Researcher: The binder covers a stretch of beta strands where hydrophobic side chains lie among lysines and glutamates. This surface belongs to small ribosomal subunit protein uS17 from the Patescibacteria group, and the binder is an antibody Fv.

Target: MAKKTFIGKVVSNKMQKTVIVQIERLVRHPVYKKILKRTTKIKADTNNFEVGTGQSVKIEQARPMSRDKHFKVVEVLNEEKK

Starting design: VH: QVQLVESGGGVVQPGRSLRLSCAASGFTFDVYAMHWVRQAPGKGLEWVALISWDGDEKYYADSVKGRFTISRDNSKNTVYLQVNTLRAEDTALYYCARGLRPGVYLTPRDLEYWGQGTLVTVSS VL: QSVLTQPPSVSAAPGQMVTISCSGSSSDIFDDGASWYQHLPGTAPKLLIYDNDERPSGIPDRFSGSKSGTSVTLGITGLQTGDEADYYCGTSDDDTGGVVFGGGTKLTVL

The predicted pose of the binder on its target:
Amino acid sequence: MAKKTFIGKVVSNKMQKTVIVQIERLVRHPVYKKILKRTTKIKADTNNFEVGTGQSVKIEQARPMSRDKHFKVVEVLNEEKK
Amino acid sequence: QVQLVESGGGVVQPGRSLRLSCAASGFTFDVYAMHWVRQAPGKGLEWVALISWDGDEKYYADSVKGRFTISRDNSKNTVYLQVNTLRAEDTALYYCARGLRPGVYLTPRDLEYWGQGTLVTVSS
Amino acid sequence: QSVLTQPPSVSAAPGQMVTISCSGSSSDIFDDGASWYQHLPGTAPKLLIYDNDERPSGIPDRFSGSKSGTSVTLGITGLQTGDEADYYCGTSDDDTGGVVFGGGTKLTVL
């Protein structure tokens, strides 16, 4: 059973040991067949990474840390320079 | 520094196939979506295909759907375009391009870094 | 099917300013933002503007972008002979999931 992984942008880091990561998905509308963008915000444990708002991160499914926190940061992506 | 180097172009007869490659260096390849864009002689830019960072999602222009297949090998930092059943209108310079931001699809679908291209000529 | 329409050419003298328009086929065509690319002959295309008006690092501020209604505009001030190139607008294509480009505008610096 493969763990789910996502890459997204940190949109909030104001909670202790927790970041909110915004991810985007593309879905095809079943009737009109147009591609729609869906955004979802996921709470993730910082997993001892130093993570700031605006940074991109890879998050991975983990056992629940709380009722709403089933993901953890596994990589901070420093590709956004300047 | 970011580099994208395309290869595998050539002169082929209609109905034949080629495999284009794009070797990437200077960035964390396996977290970016990758694109192919082509430019026919005397024409503008035409988007061809994209593949998500993990390879799970692939999208194609209508003009190539069913004939072209995009793929990637993240262990080799390489993206591929298999171009089958080639037609004269597929003659073009084929560019590989990287999205602006790591991760998803990809919004924005802005193409920050481009290679120099590989030429495919389809002639009888 | 999304279509982006650009004038085929524009021209101006060194030191002057030009604008290049890009009109979309629907009112929401640029909801995900527009981008502009410079394509000098014999080189790779170069991203000038993303998200309607943002510049990547290394792009001088004499290049600017704006959006009004179903149109976006690239502005170039202080024209230099090295700005002579083809310019393309681009945005998300909801029909394919990829990118749609305008037909391109040739800028001649006289």

Where do they meet?

Modeller: Every structure and binding effect here is computed, not measured. With each chain numbered sequentially, heavy-chain Val31 and Trp53 rest against target Ile7, heavy-chain Tyr59 covers target Leu26 and Ile35, and light-chain Asp32 forms a salt bridge with target Lys37. This design is our first baseline.

Researcher: The first round is heavy-chain F27L+P102Y+Y105L. Of the old residues, only Pro102 has steady contacts, with target Leu77 and Glu79. What happens?

Modeller: Predicted affinity is about the same, so the baseline stays. Tyr102 adds target Ser56 and a hydrogen bond to the target's Asn78 backbone, and Leu105 meets target Glu24. Heavy-chain Thr107 loses its packing against target Lys37, perhaps offsetting these gains.

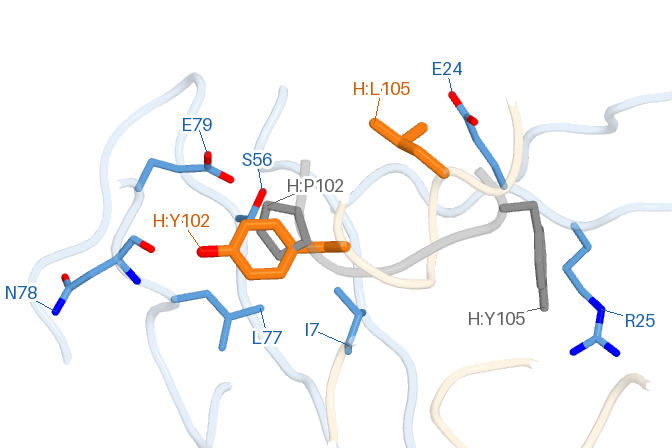
Heavy-chain P102Y+Y105L, with old side chains gray, new ones orange and target residues, including Glu24, Ser56, Leu77 and Asn78, blue. The close-ups each come from a single predicted structure, whose polar contacts are dashed; the description keeps to bonds found in a majority of the models.

Researcher: What about heavy-chain G103L+Y105F with light-chain D94E? Gly103 grazes target Ile7, while Asp94 lies against target Lys34 and hydrogen-bonds to Ile35, backbone to backbone.

Modeller: Predicted binding is weaker. The complex has no reliable arrangement, so contacts cannot show which substitution is responsible.

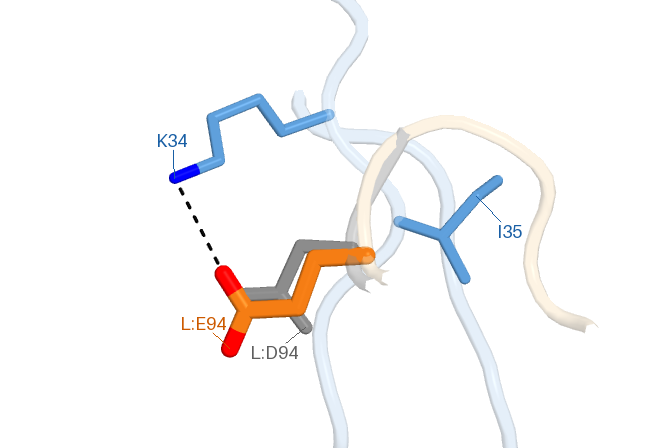
Light-chain D94E beside target Lys34 and Ile35.

Researcher: And heavy-chain T28K+G103E+Y105D? Thr28 only brushes target Glu75.

Modeller: The calculation disfavors it, and the binder's placement is too uncertain to explain why.

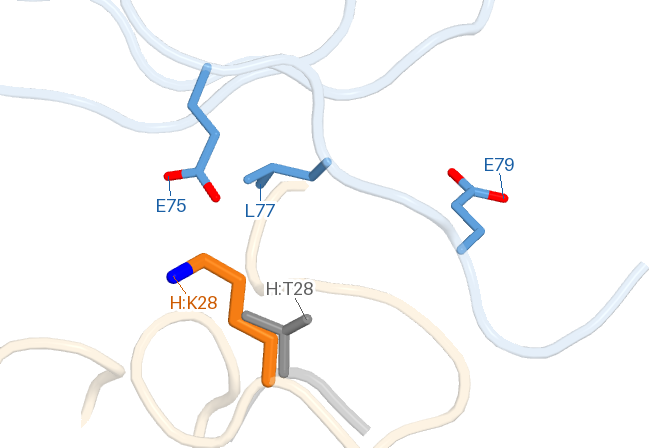
Heavy-chain T28K with target Glu75, Leu77 and Glu79.

Researcher: Suppose it is just heavy-chain T28K+Y105D.

Modeller: Predicted affinity is level with the baseline, which stays. Lys28 forms a salt bridge with target Glu75, Asp105 finds no steady partner, and heavy-chain Thr107 loses its packing. Comparison with the previous round implicates G103E in this background, possibly because the loop needs glycine's flexibility or small size.

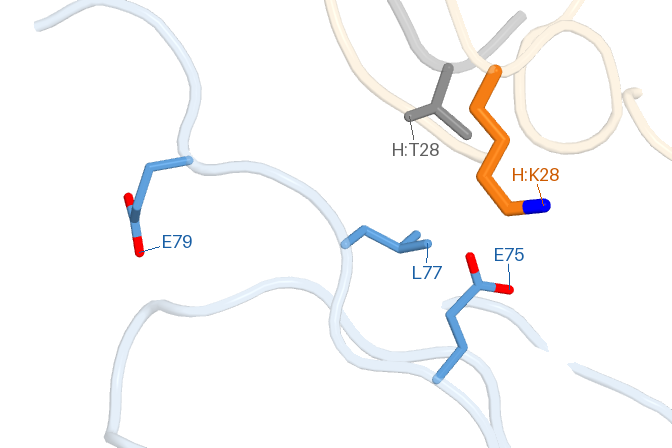
Heavy-chain T28K near target Glu75, Leu77 and Glu79.

Researcher: Heavy-chain Y59N+R109V replaces the ring over target Leu26 and Ile35, and an arginine without a steady contact. How does it fare?

Modeller: The modelled interaction gets weaker, with no dependable geometry. Small, polar asparagine probably covers those hydrophobic residues poorly, although R109V may contribute.

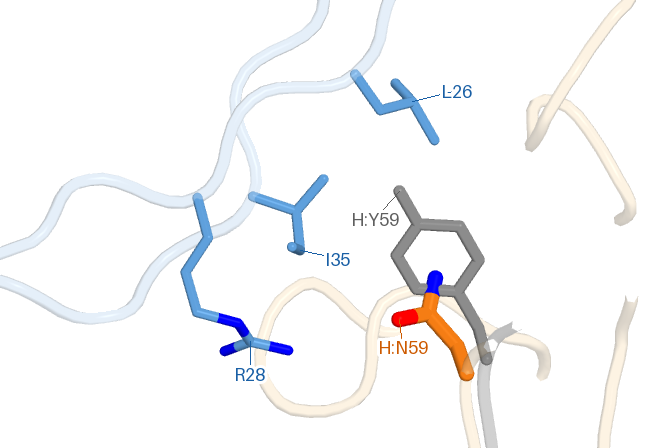
Heavy-chain Y59N with target Leu26, Arg28 and Ile35.

Researcher: What of heavy-chain R109G with light-chain G97L? Gly97 skims that same Leu26 and Ile35 patch.

Modeller: Predicted affinity decreases sharply, and no clear binding mode emerges. Leucine may crowd the patch, or glycine may loosen the heavy-chain loop.

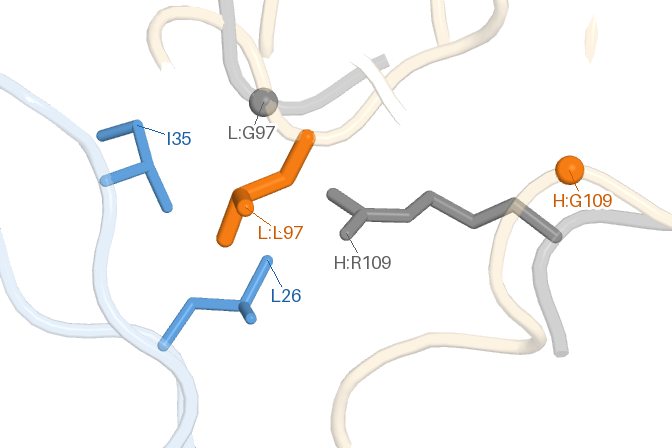
Light-chain G97L and heavy-chain R109G laid onto the earlier pose, with target Leu26 and Ile35.

Researcher: Next is heavy-chain T107Y with light-chain S57E+G97L. Thr107 hydrogen-bonds to target Glu24 and leans on Lys37, while Ser57 has no lasting contact.

Modeller: Predicted binding is far weaker, again without a trustworthy placement. Bulky tyrosine could disrupt threonine's hydrogen bond, and G97L is a recurring suspect.

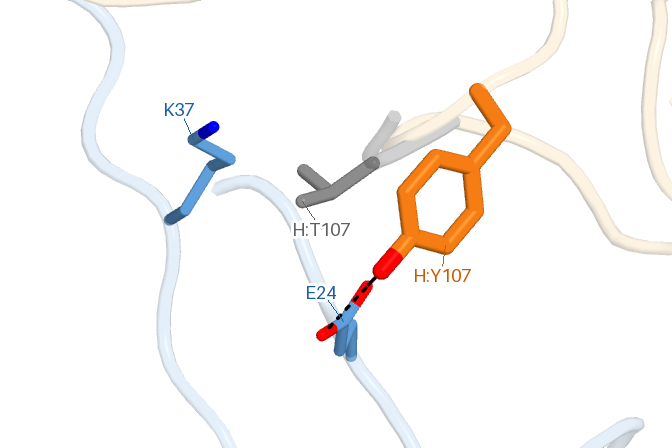
Heavy-chain T107Y beside target Glu24 and Lys37.

Researcher: And heavy-chain G103E, by target Ile7, with light-chain D94E+G97L, both by target Ile35?

Modeller: It is strongly disfavored by the calculation, and its contacts are unresolved. All three large losses share G97L, which suggests leucine fits poorly, though none isolates it.

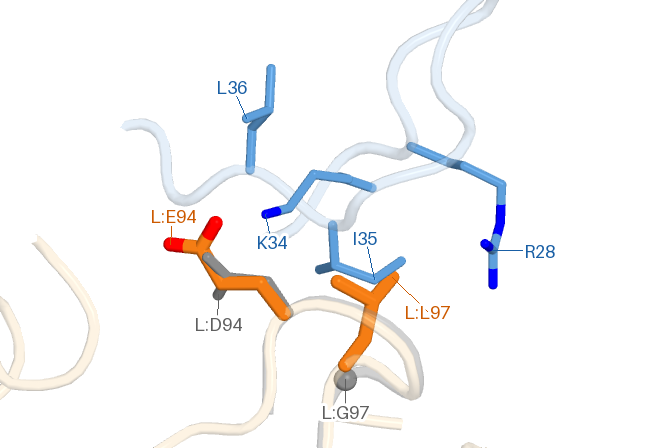
Light-chain D94E+G97L laid onto the earlier pose, with target Arg28, Lys34, Ile35 and Leu36.

Researcher: Still on the starting design, what does heavy-chain T28K+Y105D+E112R do? Glu112 has no steady target partner.

Modeller: Predicted affinity increases, and this becomes the baseline. Lys28 pairs with target Glu75, Arg112 just reaches target Lys82, and heavy-chain Arg109 settles against target Leu26. Since T28K+Y105D was neutral, E112R makes the difference here, perhaps by repositioning CDR-H3.

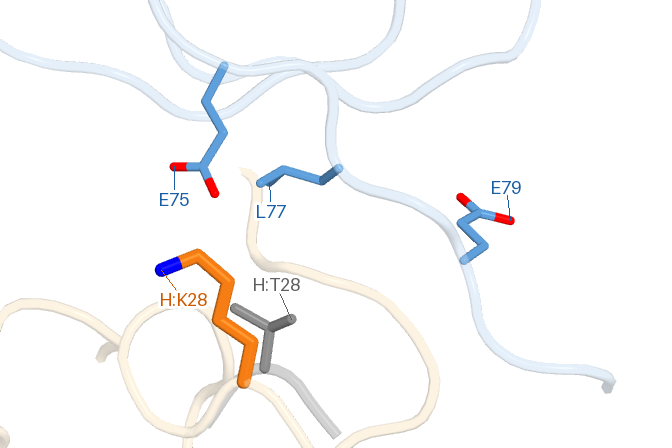
Heavy-chain T28K alongside target Glu75, Leu77 and Glu79.

Researcher: Now consider heavy-chain Y59F+R101I+G103L. In this baseline Tyr59 also hydrogen-bonds to the backbone of target Leu26, Arg101 sits near target Lys9 and Lys82, and Gly103 still grazes target Ile7.

Modeller: The modelled interaction gets weaker. Phe59 keeps the packing but lacks the hydroxyl for that bond, which is one possible cause. Leu103 adds little contact. Neither removing Arg101's like-charge pairing nor gaining a salt bridge from heavy-chain Glu57 to target Arg25 compensates.

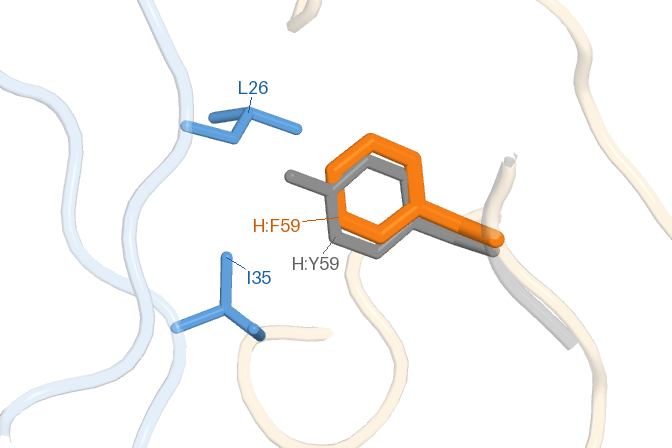
Heavy-chain Y59F with target Leu26 and Ile35.

Researcher: How about heavy-chain G103E+P108K? It replaces that same glycine and a proline with no stable contact.

Modeller: Predicted binding is stronger, and both substitutions are carried forward. Glu103 hardly reaches target Ile7 and Lys108 has no steady partner, so the effect looks indirect: heavy-chain Asp30 gains a salt bridge to target Lys58, and heavy-chain Val104 meets target Ser56. G103E hurt earlier, so Lys108 or Arg112 may help the loop accommodate an acid.

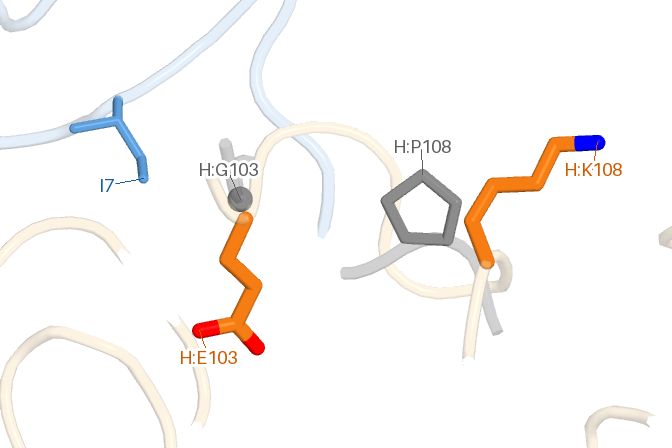
Heavy-chain G103E+P108K with target Ile7.

Researcher: Then comes heavy-chain K28T+E103N with light-chain G97L. Lys28 bridges to target Glu75, while Glu103 and Gly97 lightly touch target Ile7 and Ile35, respectively.

Modeller: Predicted affinity decreases. Leu97 does pack against target Ile35, but the Glu75 bridge goes, as does heavy-chain Val104's contact with target Ser56. Target Glu80 trades heavy-chain Arg98 for Arg112. These shifts may outweigh the added packing, and no single substitution can be blamed.

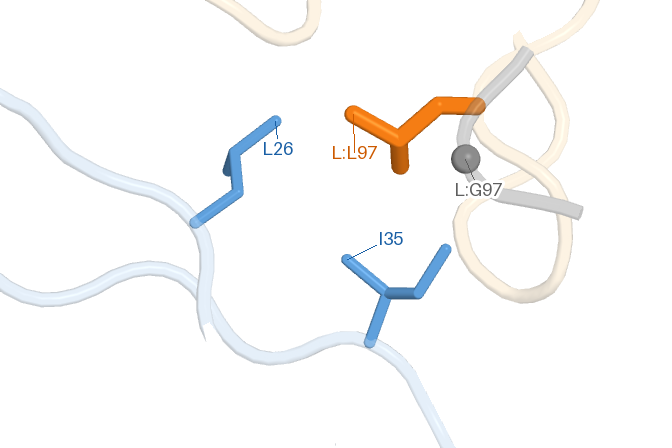
Light-chain G97L beside target Leu26 and Ile35.

Researcher: What about heavy-chain E103D with light-chain G97A, at those same two light contacts?

Modeller: The calculation favors the pair, making it the baseline. Ala97 nestles against target Ile35. Asp103 still only grazes target Ile7, but heavy-chain Val104 gains target Lys9, and heavy-chain Thr107 hydrogen-bonds to target Lys37. Although heavy-chain Val31 loses Ile7, the shorter acid may seat CDR-H3 better.

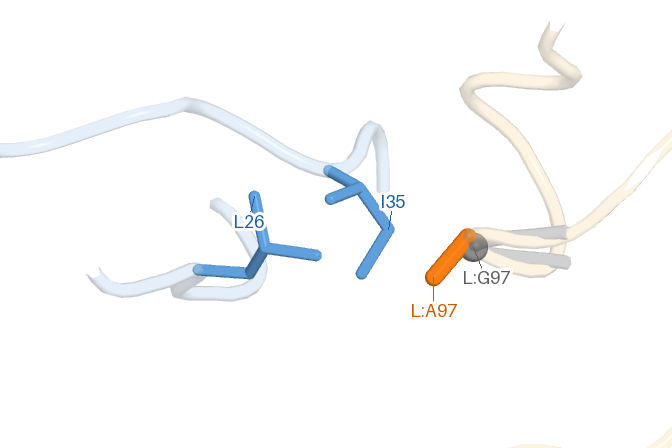
Light-chain G97A beside target Leu26 and Ile35.

Researcher: And heavy-chain K28T+W53H+D103G? Besides the lysine and aspartate just discussed, it replaces Trp53, which spans target Thr5, Phe6 and Ile7.

Modeller: The modelled interaction gets much weaker. His53 keeps target Ile7 and hydrogen-bonds to Thr5 but loses Phe6, while heavy-chain Val104 comes off target Ile7, Gly8 and Lys9. The smaller ring and a looser loop could each uncover this strand.

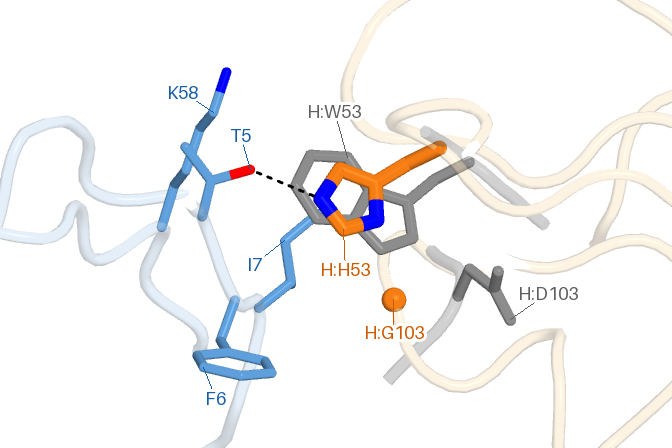
Heavy-chain W53H+D103G with target Thr5, Phe6, Ile7 and Lys58.

Researcher: What does heavy-chain K28T with light-chain A97G do? The old residues contact target Glu75 and Ile35, respectively.

Modeller: Predicted affinity is essentially unchanged, and the baseline stays. Both contacts become marginal, and heavy-chain Arg98 loses its bridge to target Glu80, so these seem dispensable. That points toward E103D for the earlier gain, and W53H, D103G or both for the previous round's loss.

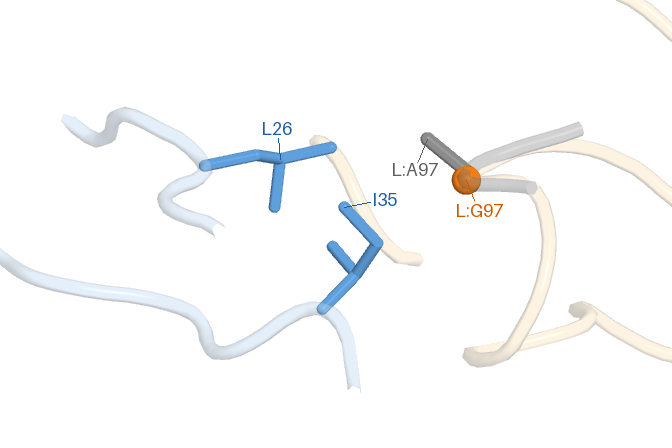
Light-chain A97G beside target Leu26 and Ile35.

Researcher: Which design comes out best overall?

Modeller: The one carrying heavy-chain T28K+G103D+Y105D+P108K+E112R and light-chain G97A. Its predicted binding is far stronger than the starting design's, and its interface is modelled with confidence.

Final design: VH: QVQLVESGGGVVQPGRSLRLSCAASGFKFDVYAMHWVRQAPGKGLEWVALISWDGDEKYYADSVKGRFTISRDNSKNTVYLQVNTLRAEDTALYYCARGLRPDVDLTKRDLRYWGQGTLVTVSS VL: QSVLTQPPSVSAAPGQMVTISCSGSSSDIFDDGASWYQHLPGTAPKLLIYDNDERPSGIPDRFSGSKSGTSVTLGITGLQTGDEADYYCGTSDDDTAGVVFGGGTKLTVL

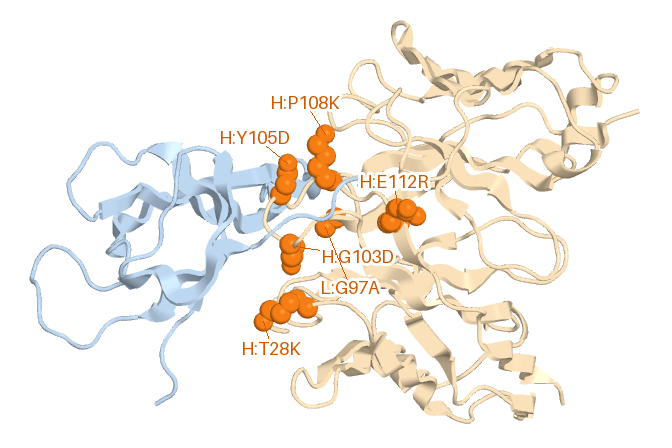
The whole final complex, with the target pale blue, the binder pale orange and side chains that differ from the start as orange spheres.

Researcher: So what does this target want from a binder?

Modeller: The predictions favor hydrophobic cover for its strands. On the heavy chain, that means a large aromatic at 53 over target Thr5 to Ile7, tyrosine at 59 and Leu106 against target Leu26, Val104 along target Ile7 to Lys9, and Val31 and Pro102 on target Leu77.

Around that cover, acids meet the target's lysines: heavy-chain Asp30 with Lys58, heavy-chain Asp105 with Lys37, and light-chain Asp94 with Lys34. Heavy-chain Thr107 adds a hydrogen bond from a small side chain. The calculation also favors heavy-chain Arg112 and, in its company, Lys108 with an acid at 103, probably for loop shape since they make little direct contact.

Light-chain 97 is best kept as glycine or alanine. The predictions argue against leucine there, glutamate at light-chain 94, smaller residues at heavy-chain 53 or 59, and a bulky one at heavy-chain 107, though each of these appears only alongside other substitutions.